Client: The target is bacterial dihydrofolate reductase: MPEIVLIAAVASNRVIGRDNKMIWNIPEDMAHFKALTAGHCVLMGRKTWESLPPHFRPLPGRRNIVISRQENYAAPGAEVADSLENGLQLASTDGTVFIIGGEQVYRQAMAVADRLEITEVALEPEGDAWFPEIPAVDWREVQKNTPSSQSGTGFSFVTYRRK

The starting minibinder is: SKEEIYKILKNLLLEAIKEAGITDPELIQKIIDNFKIYFDIEGDFDFFFFNVDDYQVSAFLPPPGADPKEKPSVSIKKLQ

Co-folded model of the target and the binder:
């Protein structure tokens, strides 16, 4: 089985988005995401797939898997699975699979994830999508890095591993 | 050079701004400022995108040795 990693930027109030779009600009987080996921499988829900700019559907240099329950859903350049379980089965030969969103996929994947790569964003915005709680009884912070922010929004890169 | 690449992408950005019908000087300056920050941080990565107000800006730079038909591009999409 691959190592299952959730990667997300998460506000202090757990918001991850509003109206299917990012609600902050942290260029360092984009670079971090690209560096961690490059050459690996990425798995996402339909809404996250549709939020990507068309030129980046699929995300280059990565195997893309899209979860959709819609019959005959077409995701050109990606593989489509009708559930998280079936998506992870498609990725069974990969070394690492990154779950990149959205809320429903994160919530389901928390039960099976091995590692969390969280960008903790120092904001409390309004939103309509949330990252699931990270129970301290189940998850241990193993690394935290707080770079200088060029955009002015405070953030930290935090790695959690399942206890 | 990184400076020459930025000039190419910035010219494409200015064309994309015009094609999107964006005329508000404050919005234009926000887009350019964020574009520069993303370009500086991403370095020679092959893509980046970001949102400003209701617009998504995306940029693509083909890596060395890519298909010759692949060209640098910048686009702006109005979000719903």
């Amino acid at each position: 089985m691959p190592e299952i990693v959730l990667i997300a930027a998460v506000a202090s109030n757990r918001v991850i988005g509003r109206d299917n779009k990012m609600i902050w600009n942290i260029p360092e987080d984009m670079a971090h995401f690209k560096a961690l996921t490059a050459g690996h499988c990425v798995l996402m829900g339909r809404k996250t797939w549709e939020s990507l700019p068309p030129h980046f559907r699929p995300l280059p240099g990565r195997r893309n898997i899209v979860i959709s329950r819609q019959e005959n859903y077409a995701a050109p350049g990606a593989e489509v699975a009708d559930s998280l379980e079936n998506g992870l089965q498609l990725a069974s030969t990969d070394g690492t699979v990154f779950i990149i969103g959205g809320e429903q996929v994160y919530r389901q994947a928390m039960a099976v994830a091995d590692r969390l790569e969280i960008t903790e964003v120092a904001l409390e915005p309004e939103g309509d999508a949330w990252f699931p709680e990270i129970p301290a009884v189940d998850w241990r912070e193993v690394q935290k890095n707080t770079p200088s922010s060029q955009s002015g929004t405070g953030f930290s890169f935090v790695t959690y591993r399942r206890k | 050079s990184k400076e020459e690449i930025y000039k190419i992408l910035k010219n494409l950005l200015l064309e994309a701004i015009k094609e999107a019908g964006i005329t508000d000087p404050e919005l234009i300056q926000k887009i350019i400022d964020n574009f520069k920050i993303y370009f500086d941080i991403e370095g020679d990565f092959d893509f980046f995108f970001f949102n400003v107000d209701d617009y998504q800006v995306s940029a693509f730079l083909p890596p060395p040795g890519a298909d010759p038909k692949e060209k640098p591009s910048v686009s702006i999409k109005k979000l719903q």

Consultant: All structures and binding effects here are computed, not measured, and may be mistaken.

Client: Binder S58, on strand 2, rests against target P53 and F56, while loop residue E70 has no lasting contact. Should I prioritize S58E with E70A?

Consultant: No particular reason; predicted binding is about unchanged. E58 keeps only P53, A70 stays clear, and binder F47 shifts from target K34, L59 and P60 to P53 and H55. The starting design remains the parent.

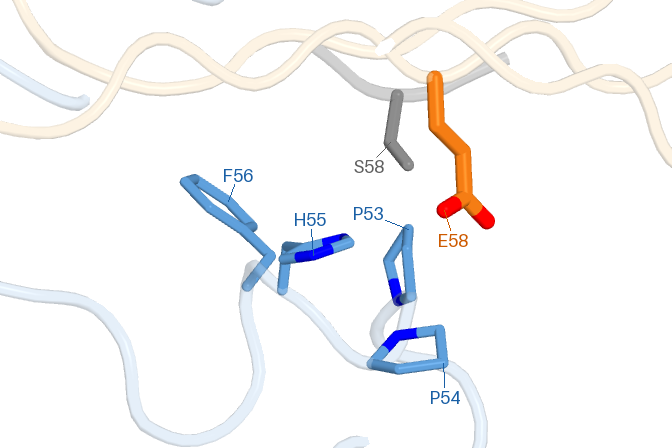
S58E beside target P53, P54, H55 and F56, with the old side chain gray, the new one orange and the target's residues blue. The close-ups each come from a single predicted structure, whose polar contacts are dashed; the description keeps to bonds found in a majority of the models.

Client: On the same strand, A59 grazes target F56, and F60 meets target H55 and F56. Would A59M with F60I be expected to raise or lower binding?

Consultant: Neither, by prediction, so the parent stays. M59 still only grazes F56, and I60 keeps both partners, suggesting that a ring is optional there.

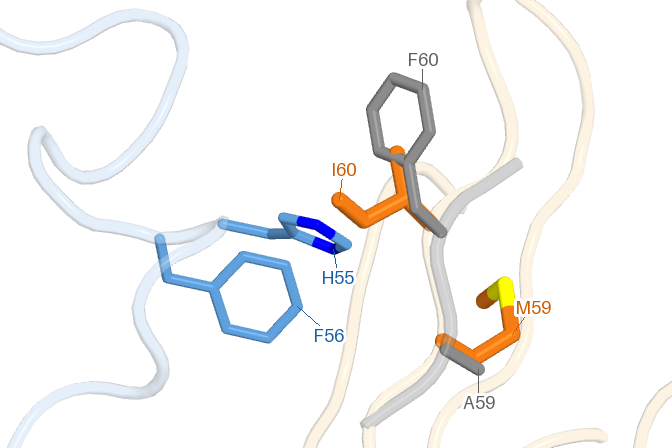
F60I and A59M near target H55 and F56.

Client: Y38, on helix 2, lies against target N25, P27 and M30. What is your verdict on Y38I: is predicted binding tighter, looser or the same?

Consultant: Much looser, by prediction, so it is dropped. The variant has no reliable modelled placement, leaving its contacts unknown.

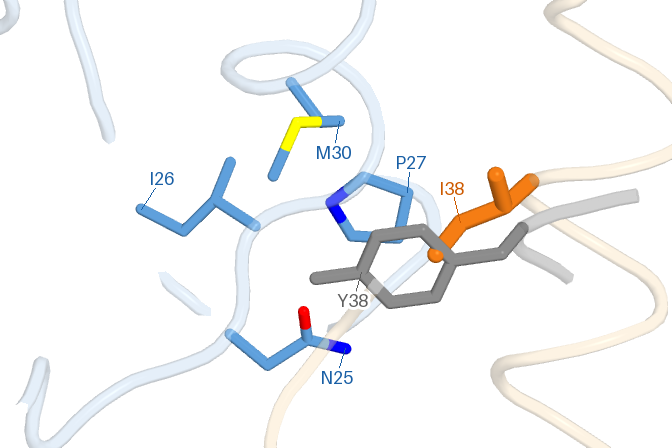
Y38I with target N25, I26, P27 and M30.

Client: E42, on helix 2, touches target M30 and A31, hydrogen-bonds to the A31 backbone and forms a salt bridge with target K34. Does E42V with S58A retain, exceed or fall short of the parent's predicted binding?

Consultant: It is predicted to exceed it, and becomes the parent. V42 nestles against target P27, M30, A31 and K34, A58 keeps the serine's partners, and binder F45 gains a backbone hydrogen bond to K34. Nonpolar packing may suit this target helix better than a salt bridge, though either change could be responsible.

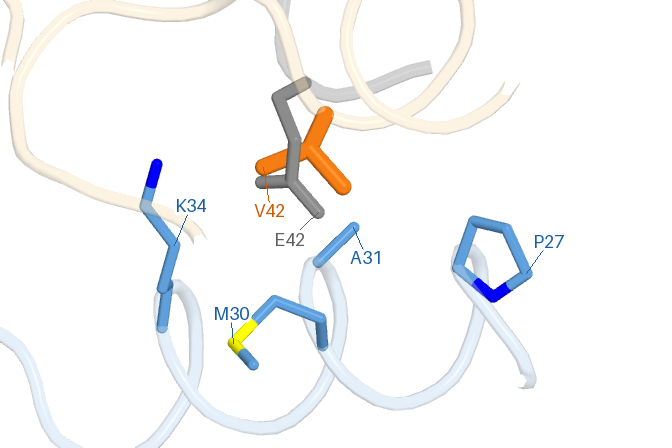
E42V among target P27, M30, A31 and K34.

Client: I37, also on helix 2, touches target P27. Does I37L leave computed affinity intact?

Consultant: No, predicted affinity actually increases, and L37 is carried forward. It keeps P27 and reaches target Q150 and S151. Leucine branches farther from the backbone, which may help it span the gap to that loop.

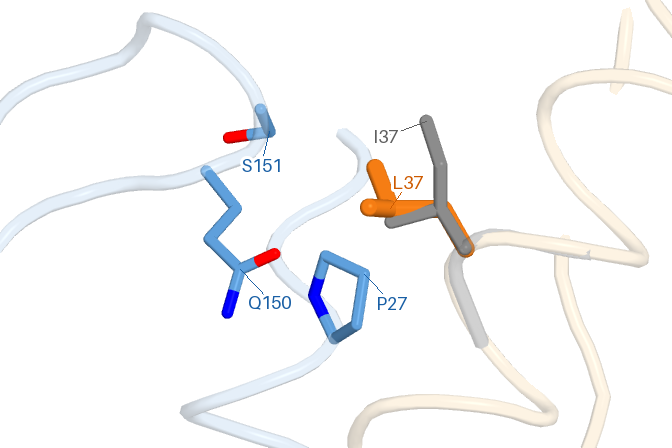
I37L beside target P27, Q150 and S151.

Client: A58 sits against target P53 and F56, and A59 skims F56. Would A58F with A59L outcompete the parent?

Consultant: No, it is predicted to lose, so both alanines stay. The larger residues find no new partners, while binder F49 loses target P53 and F56, and binder F47 loses target K34. The added bulk may crowd neighboring side chains out of place.

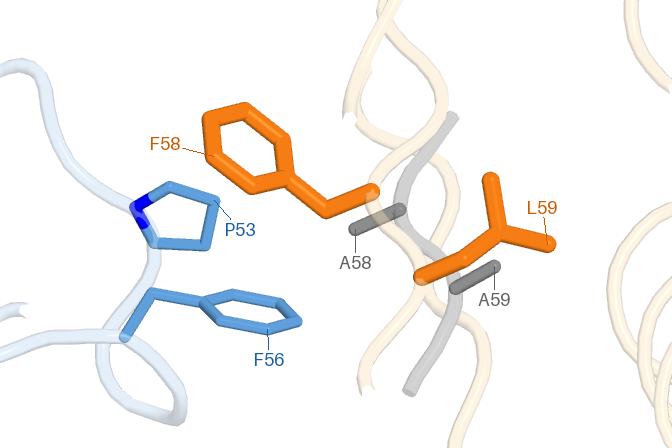
A58F and A59L near target P53 and F56.

Client: F50, on strand 1, only brushes target N25. Should I prioritize F50R with A59L?

Consultant: No, deprioritize it; predicted binding falls sharply. R50 brushes target M22, N25 and M30, and L59 still skims F56. Despite new polar contacts elsewhere, binder F47 loses target P60 and its backbone bond to K34. Replacing a hydrophobic residue with a charged one may unsettle the sheet, but A59L could also contribute.

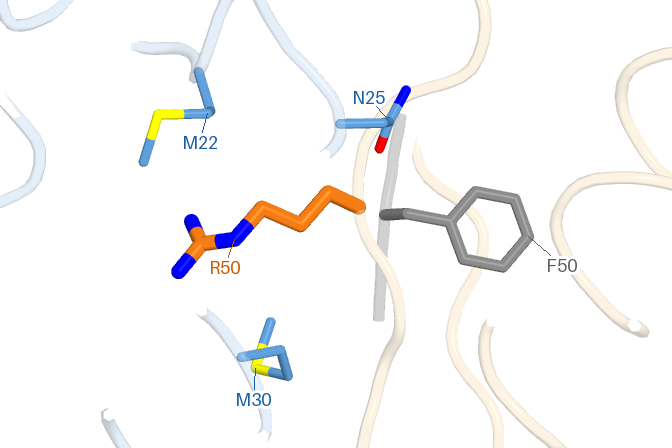
F50R near target M22, N25 and M30.

Client: F47, on strand 1, makes that backbone bond and contacts target K34, F56, L59, P60 and R62. K77, on strand 3, sits near the like-charged target R57. Would F47Y with K77Y be expected to raise or lower binding?

Consultant: It is predicted to raise it, and this becomes the parent. Y47 holds the same site and hydrogen-bonds to R62, Y77 lies against target P53 and P54, and binder Y38 gains a hydrogen bond to target N25. Aromatic rings pack well on proline, and removing lysine may ease repulsion, but this variant cannot divide the credit.

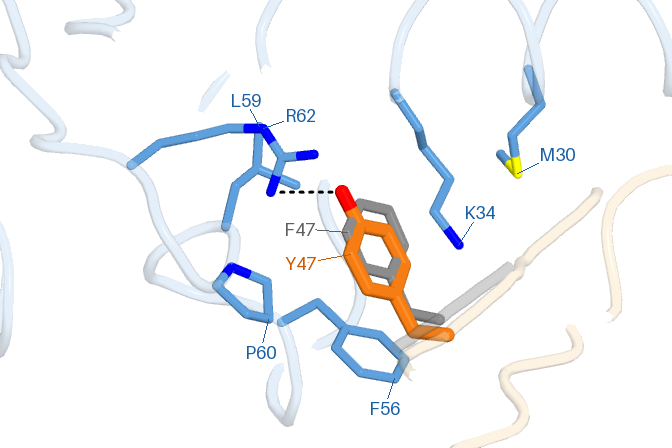
F47Y amid target M30, K34, F56, L59, P60 and R62.

Client: Q56, on strand 2, touches target P53 and hydrogen-bonds to the backbone of target S51, while Y77 covers the prolines. What is the verdict on Q56I with Y77V?

Consultant: Looser, in the prediction, so neither is kept. I56 retains P53, but its side chain cannot hydrogen-bond, and the short V77 has no lasting target contact. Either loss could matter.

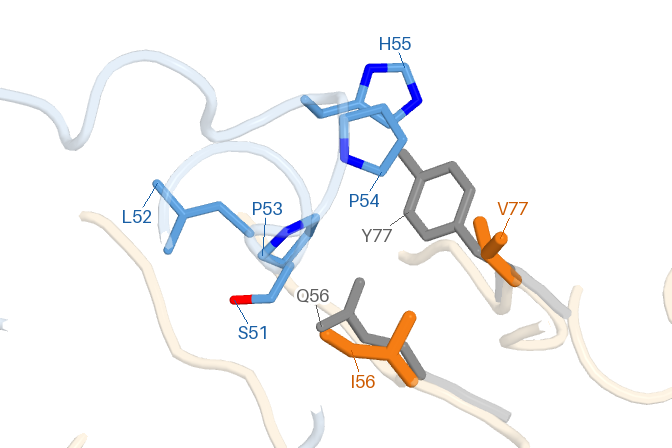
Q56I and Y77V along target S51, L52, P53, P54 and H55.

Client: Y47 hydrogen-bonds to target R62. Does the reversal Y47F retain, exceed or fall short of the parent's modelled binding?

Consultant: It is expected to retain it, and the parent keeps Y47. F47 fills the same site without that bond, and binder D46 gains a salt bridge to R62. The hydroxyl looks dispensable, which points to K77Y as the likelier source of the earlier gain.

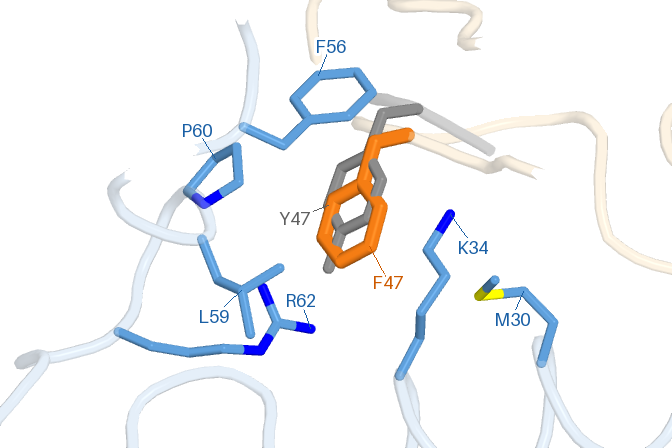
Y47F amid target M30, K34, F56, L59, P60 and R62.

Client: Y38 now hydrogen-bonds to target N25 besides touching N25, P27 and M30. Does Y38I leave this parent's computed affinity intact?

Consultant: No, predicted affinity drops steeply, so Y38 stays. I38 keeps P27 and M30 but misses N25. Binder N34 also loses its bond to N25, and binder F49 loses M30. Tyrosine's reach and hydroxyl probably help hold this region together.

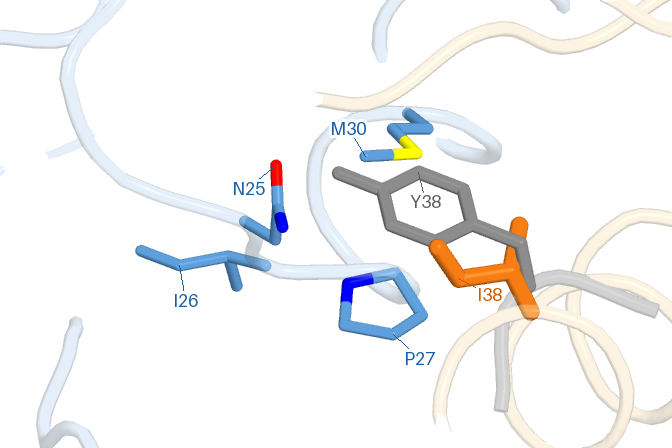
Y38I beside target N25, I26, P27 and M30.

Client: F48, on strand 1, lightly touches target M30 and F56, and Y77 rests on target P53 and P54. Would F48K with Y77W outcompete the parent?

Consultant: No, it is expected to lose by a wide margin, and is set aside. W77 keeps both prolines, but K48 brings positive charge near target K34, and the bonds from binder N34 and Q56 disappear. Repulsion or a disturbed binder core could explain it, though the tryptophan is not cleared.

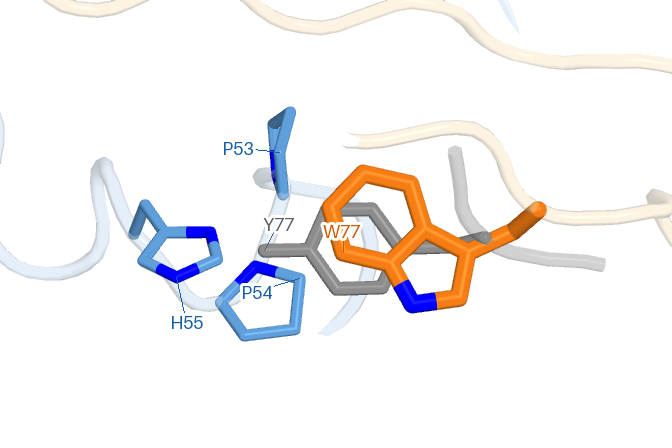
Y77W near target P53, P54 and H55.

Client: F60 contacts target H55 and F56. Should I prioritize F60L?

Consultant: No particular reason; computed binding is about the same, and F60 stays. L60 keeps only F56. As with isoleucine, a smaller hydrophobic side chain seems sufficient.

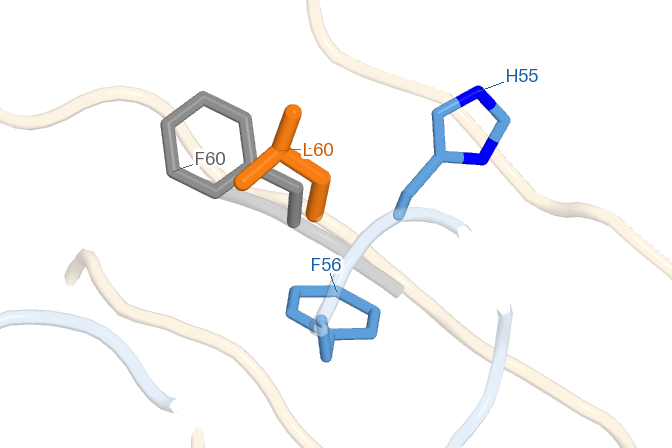
F60L beside target H55 and F56.

Client: F49, on strand 1, touches target M30 and P53. Would F49Q be expected to raise or lower binding?

Consultant: It is predicted to lower it greatly, so F49 stays. Q49 keeps only P53, binder Y38 loses its bond to target N25, and binder Y47 no longer packs against target K34. A polar amide probably suits this greasy patch poorly, and new polar contacts elsewhere do not compensate.

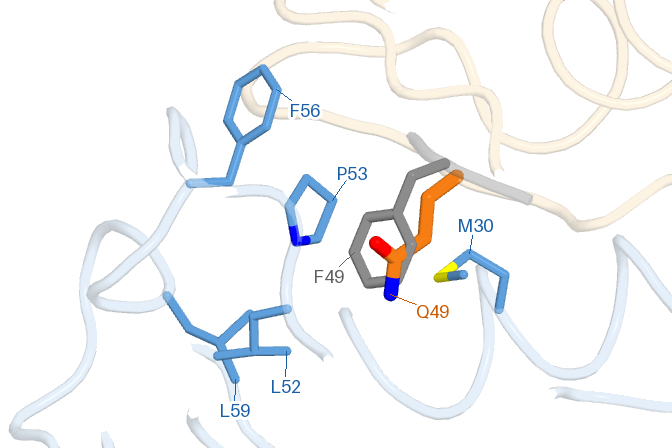
F49Q among target M30, L52, P53, F56 and L59.

Client: On helix 2, Y38 engages target N25, P27 and M30, and I41 touches target P27, E28 and Q150. What is the verdict on Y38M with I41R?

Consultant: Looser, as modelled, so the parent stands. M38 misses N25, as isoleucine did. R41 loses Q150 and touches E28 without forming a salt bridge, and binder V42 loses target P27 and K34. Losing tyrosine is a plausible cause, but arginine may share the blame.

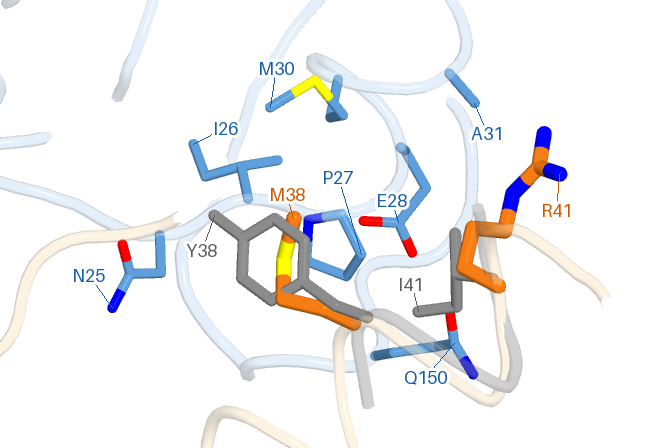
I41R and Y38M with target N25, I26, P27, E28, M30, A31 and Q150.

Client: Which design is best overall?

Consultant: The one carrying I37L, E42V, F47Y, S58A and K77Y. It has a confidently modelled interface and is predicted to bind far better than the start: SKEEIYKILKNLLLEAIKEAGITDPELIQKIIDNFKLYFDIVGDFDYFFFNVDDYQVAAFLPPPGADPKEKPSVSIYKLQ

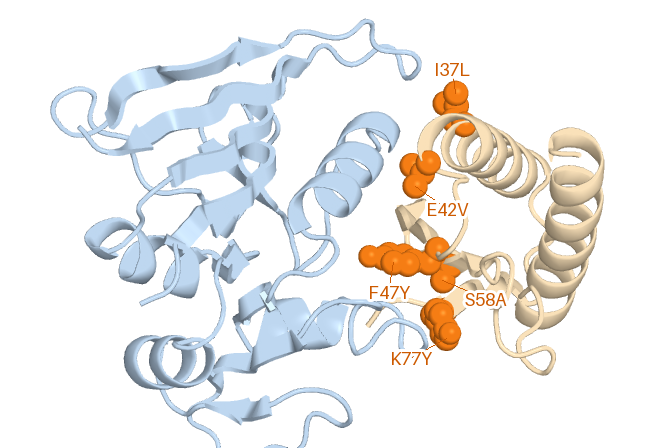
The final complex, target pale blue and binder pale orange, with side chains that differ from the start as orange spheres.

Client: What does this target want from a binder?

Consultant: The predictions favor mostly nonpolar packing with a few hydrogen bonds. On the binder's helix, that means leucine at 37 toward target S151, tyrosine at 38 against target N25, P27 and M30, and probably hydrophobic I41 and V42 along the target helix.

On the binder's sheet, they favor phenylalanine at 49 against target M30 and P53, either phenylalanine or tyrosine at 47 near target F56, L59 and P60, and probably tyrosine at 77 over target P53 and P54. Position 60 accepts several hydrophobic residues.

They argue against isoleucine at 38 and glutamine at 49. Less certainly, since those changes came in pairs, they discourage added bulk at 58 and 59, positive charge at 41, 48 or 50, and giving up binder Q56's bond to target S51.